# A nanobody against a Verrucomicrobiales nucleic acid-binding protein

Target, a nucleic acid-binding protein from Verrucomicrobiales: MFILDTNHLRELTDGTVLGEKLRQRILASKTGVVTSIISADESLRGWLALIARAASPERESEAYSRLNETISILGDLVRLPYDLDAAARFQSFRKAGVRIGSKDLKIACIALEYDATVLTRNTRDFAVVPGLKMENWLD

Starting nanobody, numbered sequentially along the chain: QVQLQESGGGLVQPGGSLRLSCAASGSDISLYRMGWYRQAPGKQRELVAAIGRIGITVYADSVKGRFTISRDNAKNTVYLQMNSLKPEDTAVYYCTAINLALLSEYWGQGTQVTVSS

Predicted starting complex, target first:
Amino acid sequence: MFILDTNHLRELTDGTVLGEKLRQRILASKTGVVTSIISADESLRGWLALIARAASPERESEAYSRLNETISILGDLVRLPYDLDAAARFQSFRKAGVRIGSKDLKIACIALEYDATVLTRNTRDFAVVPGLKMENWLD
Amino acid sequence: QVQLQESGGGLVQPGGSLRLSCAASGSDISLYRMGWYRQAPGKQRELVAAIGRIGITVYADSVKGRFTISRDNAKNTVYLQMNSLKPEDTAVYYCTAINLALLSEYWGQGTQVTVSS
């Protein structure tokens, strides 16, 4: 099972050339990819912030269209939950001194619970998490 | 099953224009992300343009400002307007339909575009 980190998900939701290449790689794998509710939260917050700061009706309209496209893409993906088992693992890693950003650590905890491989460009940052599998599908 | 049929290819002089059409049957394209890819002889297939279900577009850098992708869900058709054509645009152009939730990917048979004087 492969789980998209926030950056992999963002390439799909932002409509980039790398995102189109990633779609092709997902289809060729014949294995469905998932994301997490953590990455969905980050993606939606990004567009909500841009809507709030839109300087013109044209920019506001575009930001709402981007939000709508993001919601559509998230509907095509399973979003794994951040449940009590993931939360307990998060606290355990923090007590053990694992140093990585809180959002990324939550993704890692979800991935470990489901025995999933994290798709990330930040392989060095995620490597500090014990037992985590990771690959980079963007480079 | 989705069937995709491209049309509108041909021979055109540099600086000219073509409009490609991709008619879909067997399913409603409103369910799909639609796209155009191209492959020149001896080269790898590359993205030209894509359009999301909501209408957000993506273009390869080499075609930005010259090509426009659009979709007409009511006619079950996607278009590629190609302006200011260059010899390097010479390729077979393929229409695609993708839905990641269904792990589905459909390709047309392609239409030849040749840009030559």

All structures and binding changes here are computed predictions, not measurements.

## CDR3 and the surface around target L27

Problem 1. In the nanobody's CDR3, I98 rests on target L27 and L103 on target G32. What is the expected outcome of I98H with L103V?

Solution. Binding is likely impaired relative to the start. H98 touches target R23 and L27, while V103 meets K30 instead of G32. A more polar ring beside leucine or a shorter side chain at 103 could be responsible.

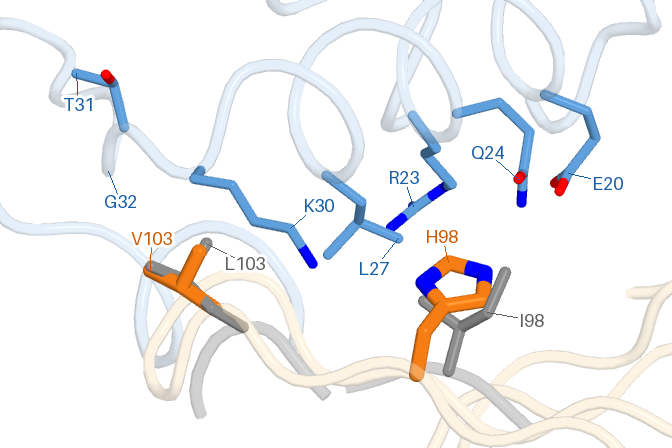
I98H and L103V near target R23, L27, K30 and G32, with old side chains gray, new ones orange and target residues blue. These views use one predicted model apiece and draw its polar contacts as dashes; the text follows the consensus of the predictions, so the two can differ.

Problem 2. Starting from the same contacts, I98M with L103N makes a better binder: agree or disagree?

Solution. Disagree; it is predicted to be about equal. M98 spans target R23, Q24 and L27, while N103 only grazes L27. Nanobody R53 gains hydrogen bonds to target S72, but nanobody Y37 loses its bond to Q24, so gains and losses may cancel.

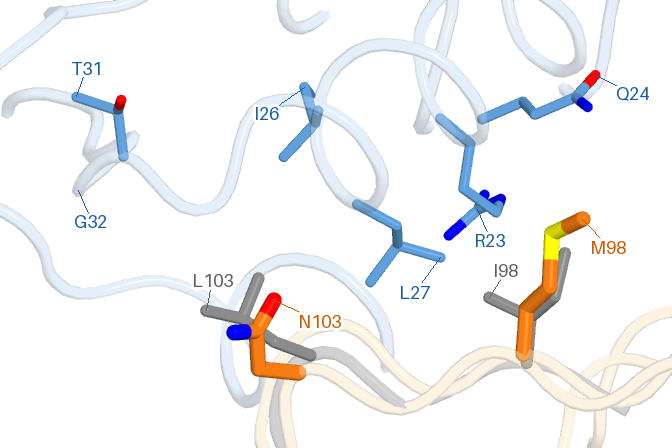
I98M and L103N beside target R23, Q24, L27 and G32.

Problem 3. Also in CDR3, A101 touches target D76, and E105 hydrogen-bonds to target Q24 while leaning on L27. How would you describe the impact of A101N with E105Y?

Solution. Strongly negative, most likely. No reliable complex emerges, so there are no new contacts to read. Tyrosine may be too bulky for glutamate's place, but either replacement could be at fault.

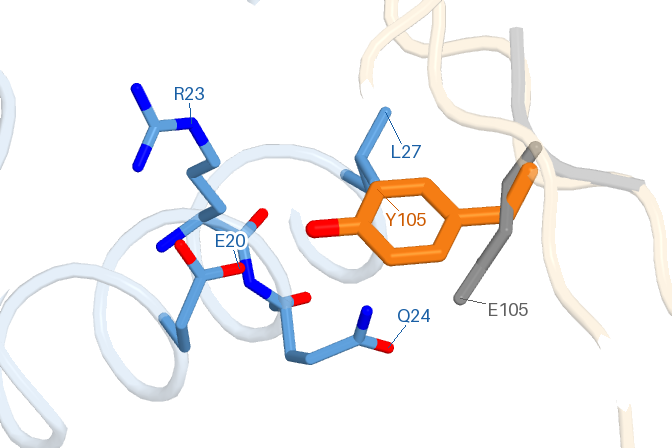
E105Y, laid onto the earlier design's pose, near target Q24 and L27.

## CDR2 and CDR3 along the target's helices

Problem 4. In CDR2, I54 contacts target N68, E69 and S72, with a backbone hydrogen bond to E69, and I56 contacts target S65, R66 and E69. CDR3's L100 lies against target R23, I26 and L27. Would dropping the I54L, I56F, L100E variant mean missing a better binder?

Solution. No; predicted binding declines sharply, and the pose is uncertain. Placing a charge against I26 and L27 is a plausible cause, though the CDR2 replacements may contribute.

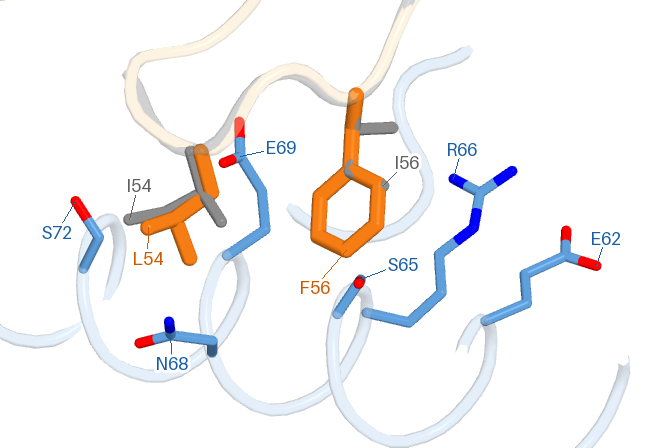
I54L and I56F, laid onto the earlier design's pose, near target S65, R66, N68, E69 and S72.

Problem 5. CDR2's R53 forms a salt bridge with target D76, and I56 sits against target S65, R66 and E69. What should we expect from R53K with I56R?

Solution. Binding is likely improved, and this becomes the best design so far. K53 keeps the bridge to D76. R56 adds a salt bridge to target E62 and a hydrogen bond to S65, despite the nearby positive R66. A polar side chain probably suits this polar patch better than isoleucine does, although the two replacements are not separated.

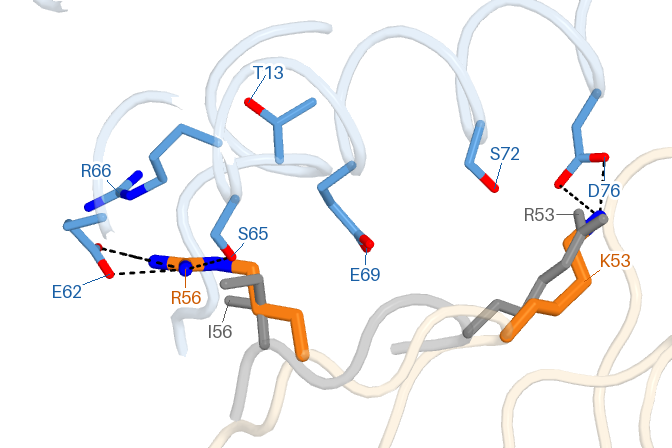
R53K and I56R with target E62, S65, R66, E69 and D76.

Problem 6. With K53 and R56 carried forward, nanobody L100 contacts target R23, I26 and L27, and L103 covers target K30, T31 and G32. Do you agree that L100F with L103G binds better?

Solution. Disagree; it is predicted to bind far worse, with no dependable pose. Phenylalanine may fit leucine's space poorly, while glycine removes a side chain and could loosen the loop.

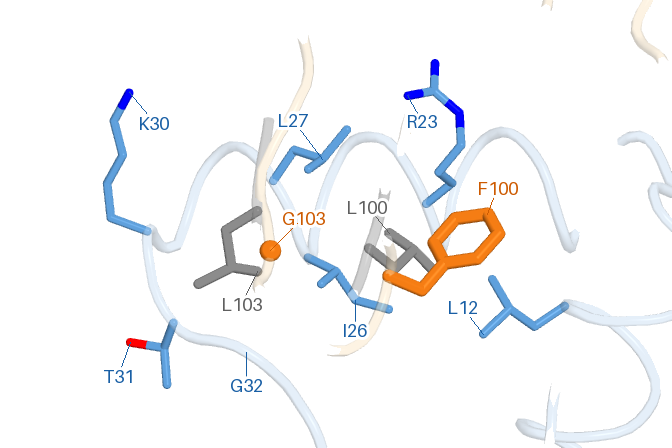
L100F and L103G near target R23, I26, L27 and K30 to G32.

Problem 7. Nanobody I98 now touches target R23 and L27. What impact does I98M have alone?

Solution. Negligible, most likely, so I98 stays. Methionine adds contact with target Q24, but nanobody E105 loses its hydrogen bond there. The position seems to accept either hydrophobic side chain.

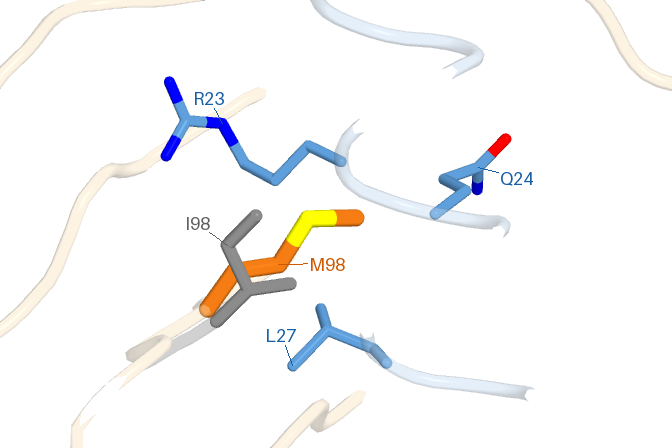
I98M beside target R23, Q24 and L27.

Problem 8. Nanobody L100 and E105 both touch target L27; L100 also meets R23 and I26, and E105 bonds to Q24. Would skipping L100V with E105V cost us a better binder?

Solution. No; expected binding falls steeply, and no trustworthy pose is found. Valine has less reach than leucine and cannot make glutamate's side-chain hydrogen bond, so both contacts may suffer.

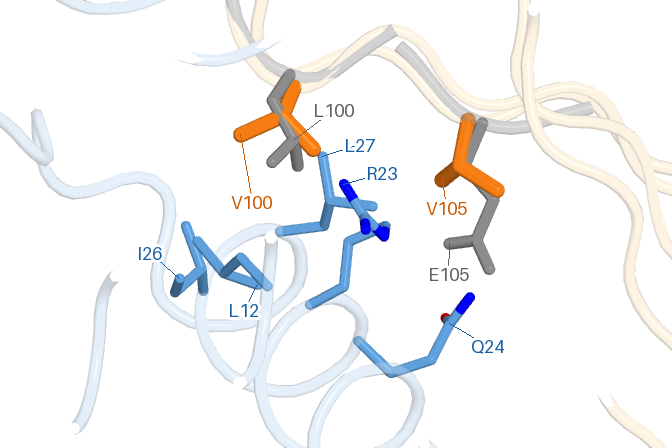
L100V and E105V near target R23, Q24, I26 and L27.

## CDR1 and the neighboring loops

Problem 9. CDR1's R33 forms salt bridges with target E20 and E69 and lies against the like-charged R23. Nanobody I54 touches target N68 and E69, and L103 touches K30 to G32. What is the expected outcome of R33S, I54Y and L103I together?

Solution. Binding is likely much impaired, and the complex cannot be placed with confidence. Serine cannot form salt bridges, but three simultaneous replacements leave the cause open.

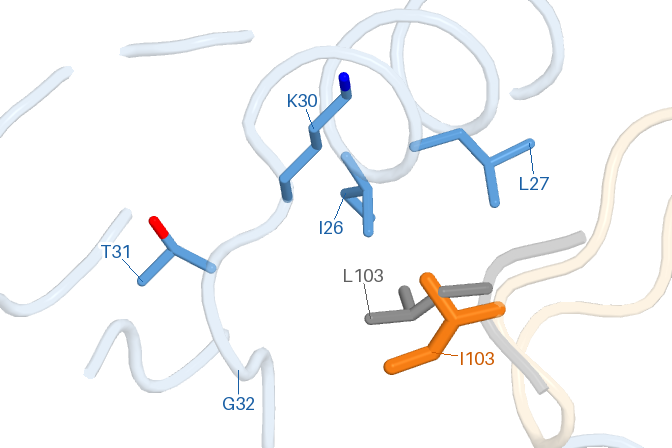
L103I near target L27, K30, T31 and G32.

Problem 10. Now take R33S alone, at the residue bridging target E20 and E69. Is it a better binder than the best design so far?

Solution. No, it is predicted to bind far worse. S33 merely brushes target R23, both salt bridges vanish, and nanobody R56 loses its bond to target S65. This step isolates position 33: pairing with the two glutamates apparently outweighs any repulsion from R23.

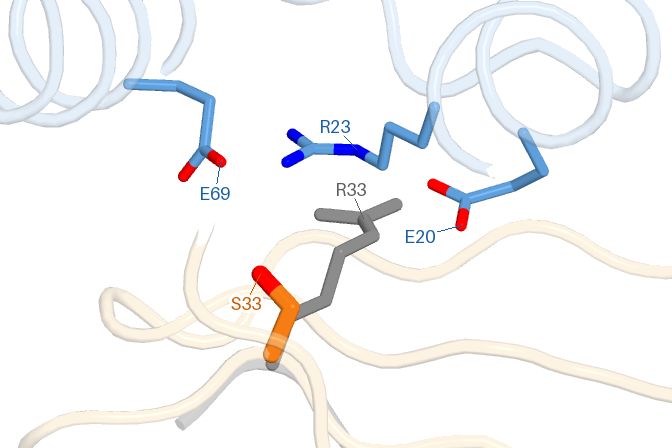
R33S with target E20, R23 and E69.

Problem 11. Again, nanobody R33 bridges target E20 and E69, while A101 touches target D76. How would you describe the impact of R33I with A101K?

Solution. Strongly negative, most likely. I33 rests on target R23 and K101 on D76, and several neighboring contacts shift. Hydrophobic bulk offers the glutamates no partner, so the lost bridges are the likelier cause.

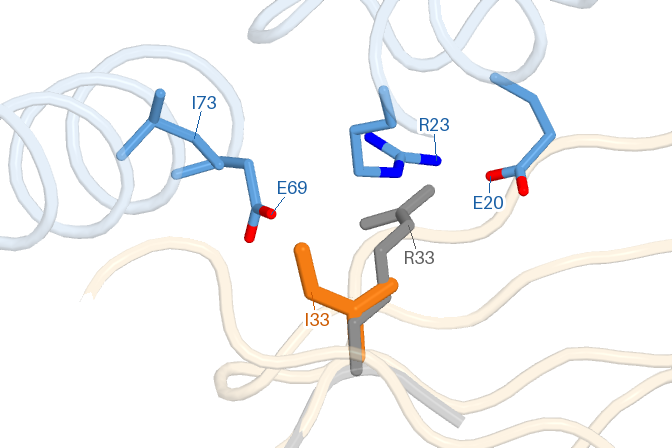
R33I near target E20, R23, E69 and I73.

Problem 12. Nanobody R56 bridges to target E62, bonds to S65 and contacts R66 and E69. Would leaving out R56K mean missing a better binder?

Solution. No; predicted binding declines. K56 still touches E69 and stays near the positive R66, but loses the links to E62 and S65. Nanobody L103 and E105 also lose contacts, with target G32 and Q24. Positive charge alone seems insufficient here.

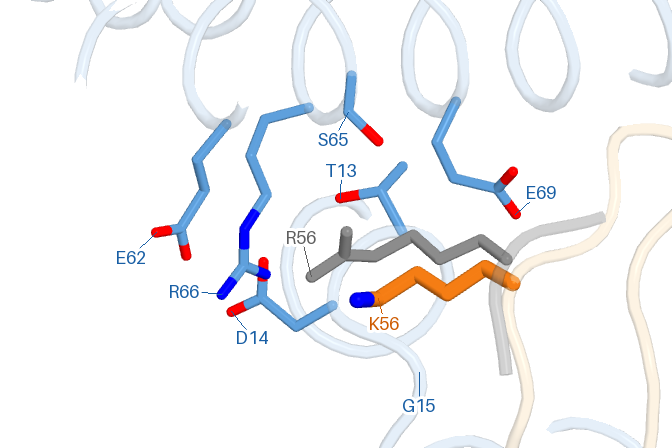
R56K with target E62, S65, R66 and E69.

Problem 13. Nanobody R33 pairs with target E20 and E69, CDR2's Y59 grazes target V17, and L100 contacts target R23, I26 and L27. What do you expect of R33V, Y59F and L100R?

Solution. Binding is likely much impaired, with no credible pose. Valine cannot supply the salt bridges, and R100 would bring positive charge to a largely hydrophobic spot beside R23. Either might be enough.

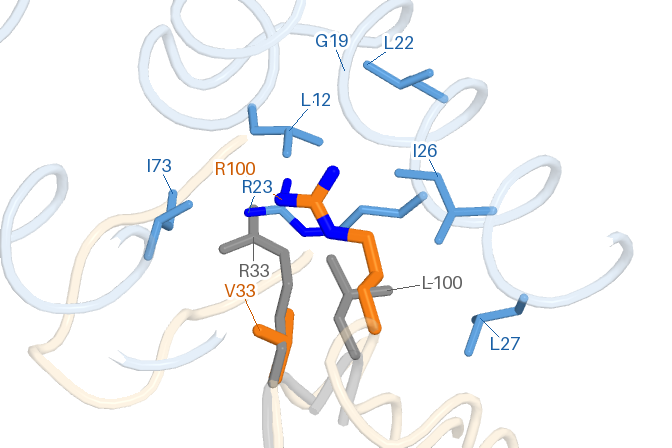
R33V and L100R, laid onto the earlier design's pose, near target R23, I26, L27 and I73.

Problem 14. Nanobody R33 bridges to target E20 and E69, and R56 to target E62. R33K with R56K binds better: agree or disagree?

Solution. Disagree; it is expected to bind far worse, and its pose is unresolved. R56K alone costs less, which suggests that lysine at 33 adds to the damage. Arginine's broad guanidinium group may engage two glutamates more readily than a single amine can.

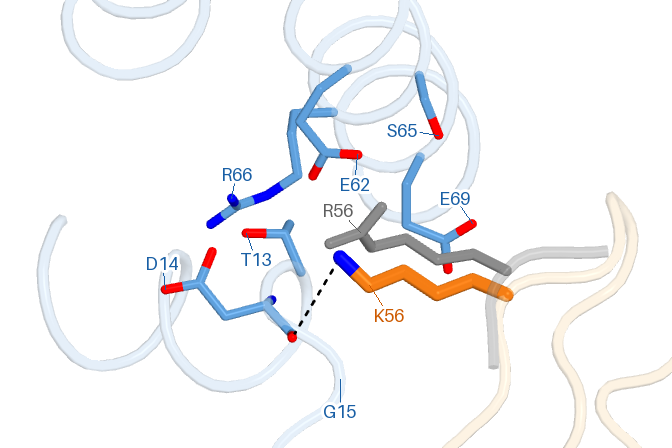
R56K near target E62, S65, R66 and E69.

## The flanks and center of the interface

Problem 15. CDR2's V58 rests on target G15 and T16. Nanobody L103 covers target K30 to G32, and E105 meets target Q24 and L27. What is the impact of V58I, L103I and E105R?

Solution. Strongly negative, most likely. I58 touches G15 and E20, I103 retains only K30, and R105 keeps both the bond to Q24 and the contact with L27. These modest changes do not explain so large a drop.

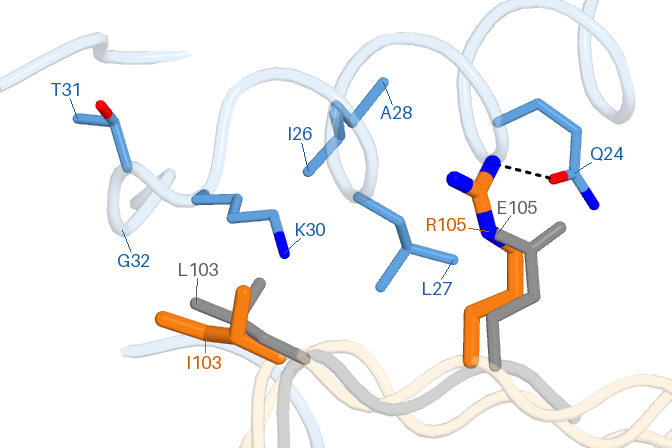
L103I and E105R near target Q24, L27 and K30 to G32.

Problem 16. Nanobody R33 pairs with target E20 and E69, K53 pairs with target D76, and CDR3's S104 skims target L27. Would discarding the R33H, K53I, S104M variant lose a better binder?

Solution. No; predicted binding drops sharply. H33 hydrogen-bonds to E20 but forms no salt bridge, I53 hardly reaches target S72 and D76, and M104 still only skims L27. Losing the charge pairs at both 33 and 53 probably accounts for it.

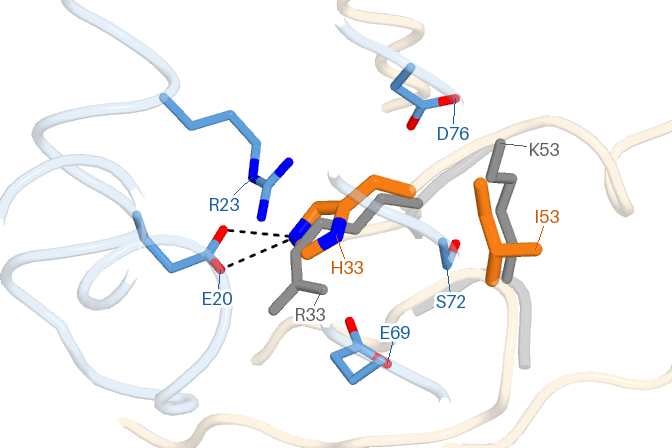
R33H and K53I with target E20, R23, E69, S72 and D76.

Problem 17. CDR2's G52 makes no steady contact with the target. What is the expected outcome of G52S?

Solution. Binding is likely improved, giving a new best design so far. S52 hydrogen-bonds to target E69, and nanobody V58 gains contact with target E20. The small hydroxyl seems to fill unused space and give E69 another partner.

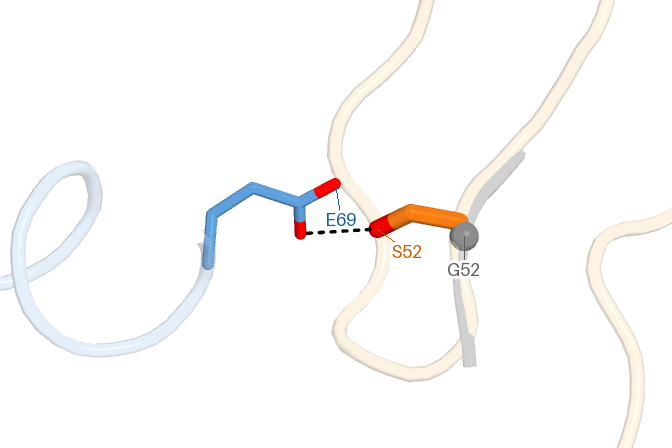
G52S beside target E69.

Problem 18. With S52 carried forward, nanobody R56 links to target E62 and S65 and contacts R66 and E69. CDR3's N99 has no steady contact, and A101 touches target D76. Do you agree that R56N, N99S and A101K together bind better?

Solution. Agree, the variant is predicted to bind better, and all three replacements are kept. N56 gives up the E62 bridge but hydrogen-bonds to S65 and E69, without placing a like charge beside R66. S99 grazes target L27, and K101 lies against D76 without forming a salt bridge. Credit cannot be divided, but N56 and R56 share a bond to S65 that I56 and K56 lack, hinting that it matters more than charge.

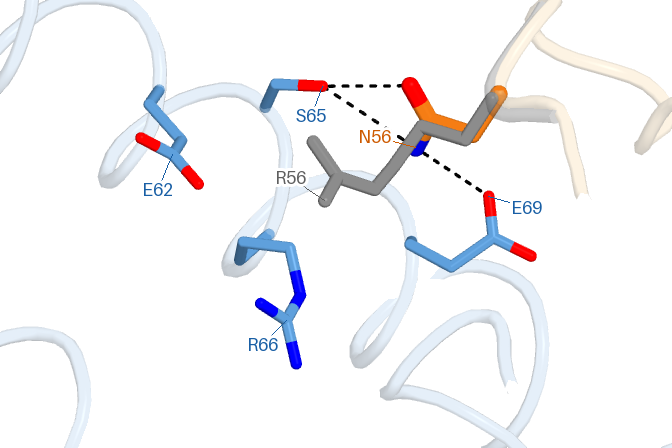
R56N with target E62, S65, R66 and E69.

## The whole interface

The best design overall carries G52S, R53K, I56N, N99S and A101K. It has a confidently modelled interface and is predicted to bind far better than the start.

Final nanobody: QVQLQESGGGLVQPGGSLRLSCAASGSDISLYRMGWYRQAPGKQRELVAAISKIGNTVYADSVKGRFTISRDNAKNTVYLQMNSLKPEDTAVYYCTAISLKLLSEYWGQGTQVTVSS

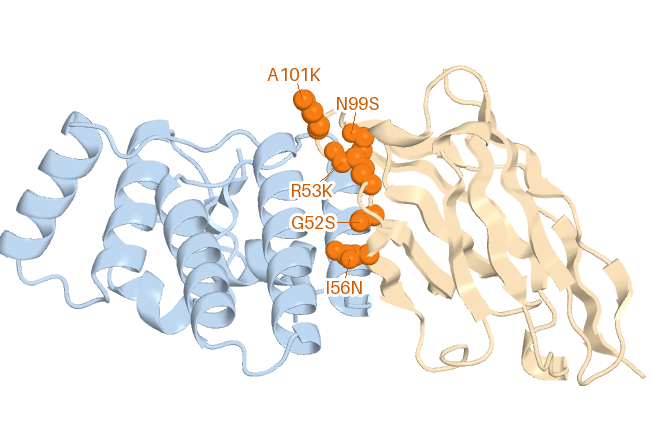
The final complex, with the target pale blue, the nanobody pale orange and side chains that differ from the start as orange spheres.

The predictions favor a nanobody that answers the target's acidic residues. The clearest requirement is arginine at 33, bridging target E20 and E69. Around it, they favor serine at 52 for E69, a positive side chain at 53 for D76, and a hydrogen-bonding side chain at 56 that reaches S65.

Around target I26 and L27, they favor hydrophobic packing from isoleucine or methionine at 98 and leucine at 100, with L103 extending toward K30 and G32. Nanobody E105 and framework Y37 hydrogen-bond to target Q24, while framework L47 and CDR2's V58 cover V17 and E20.

The predictions argue against replacing R33 or putting lysine at 56. They also caution against changing L100 or E105: every such variant fares far worse, though always in the company of other replacements.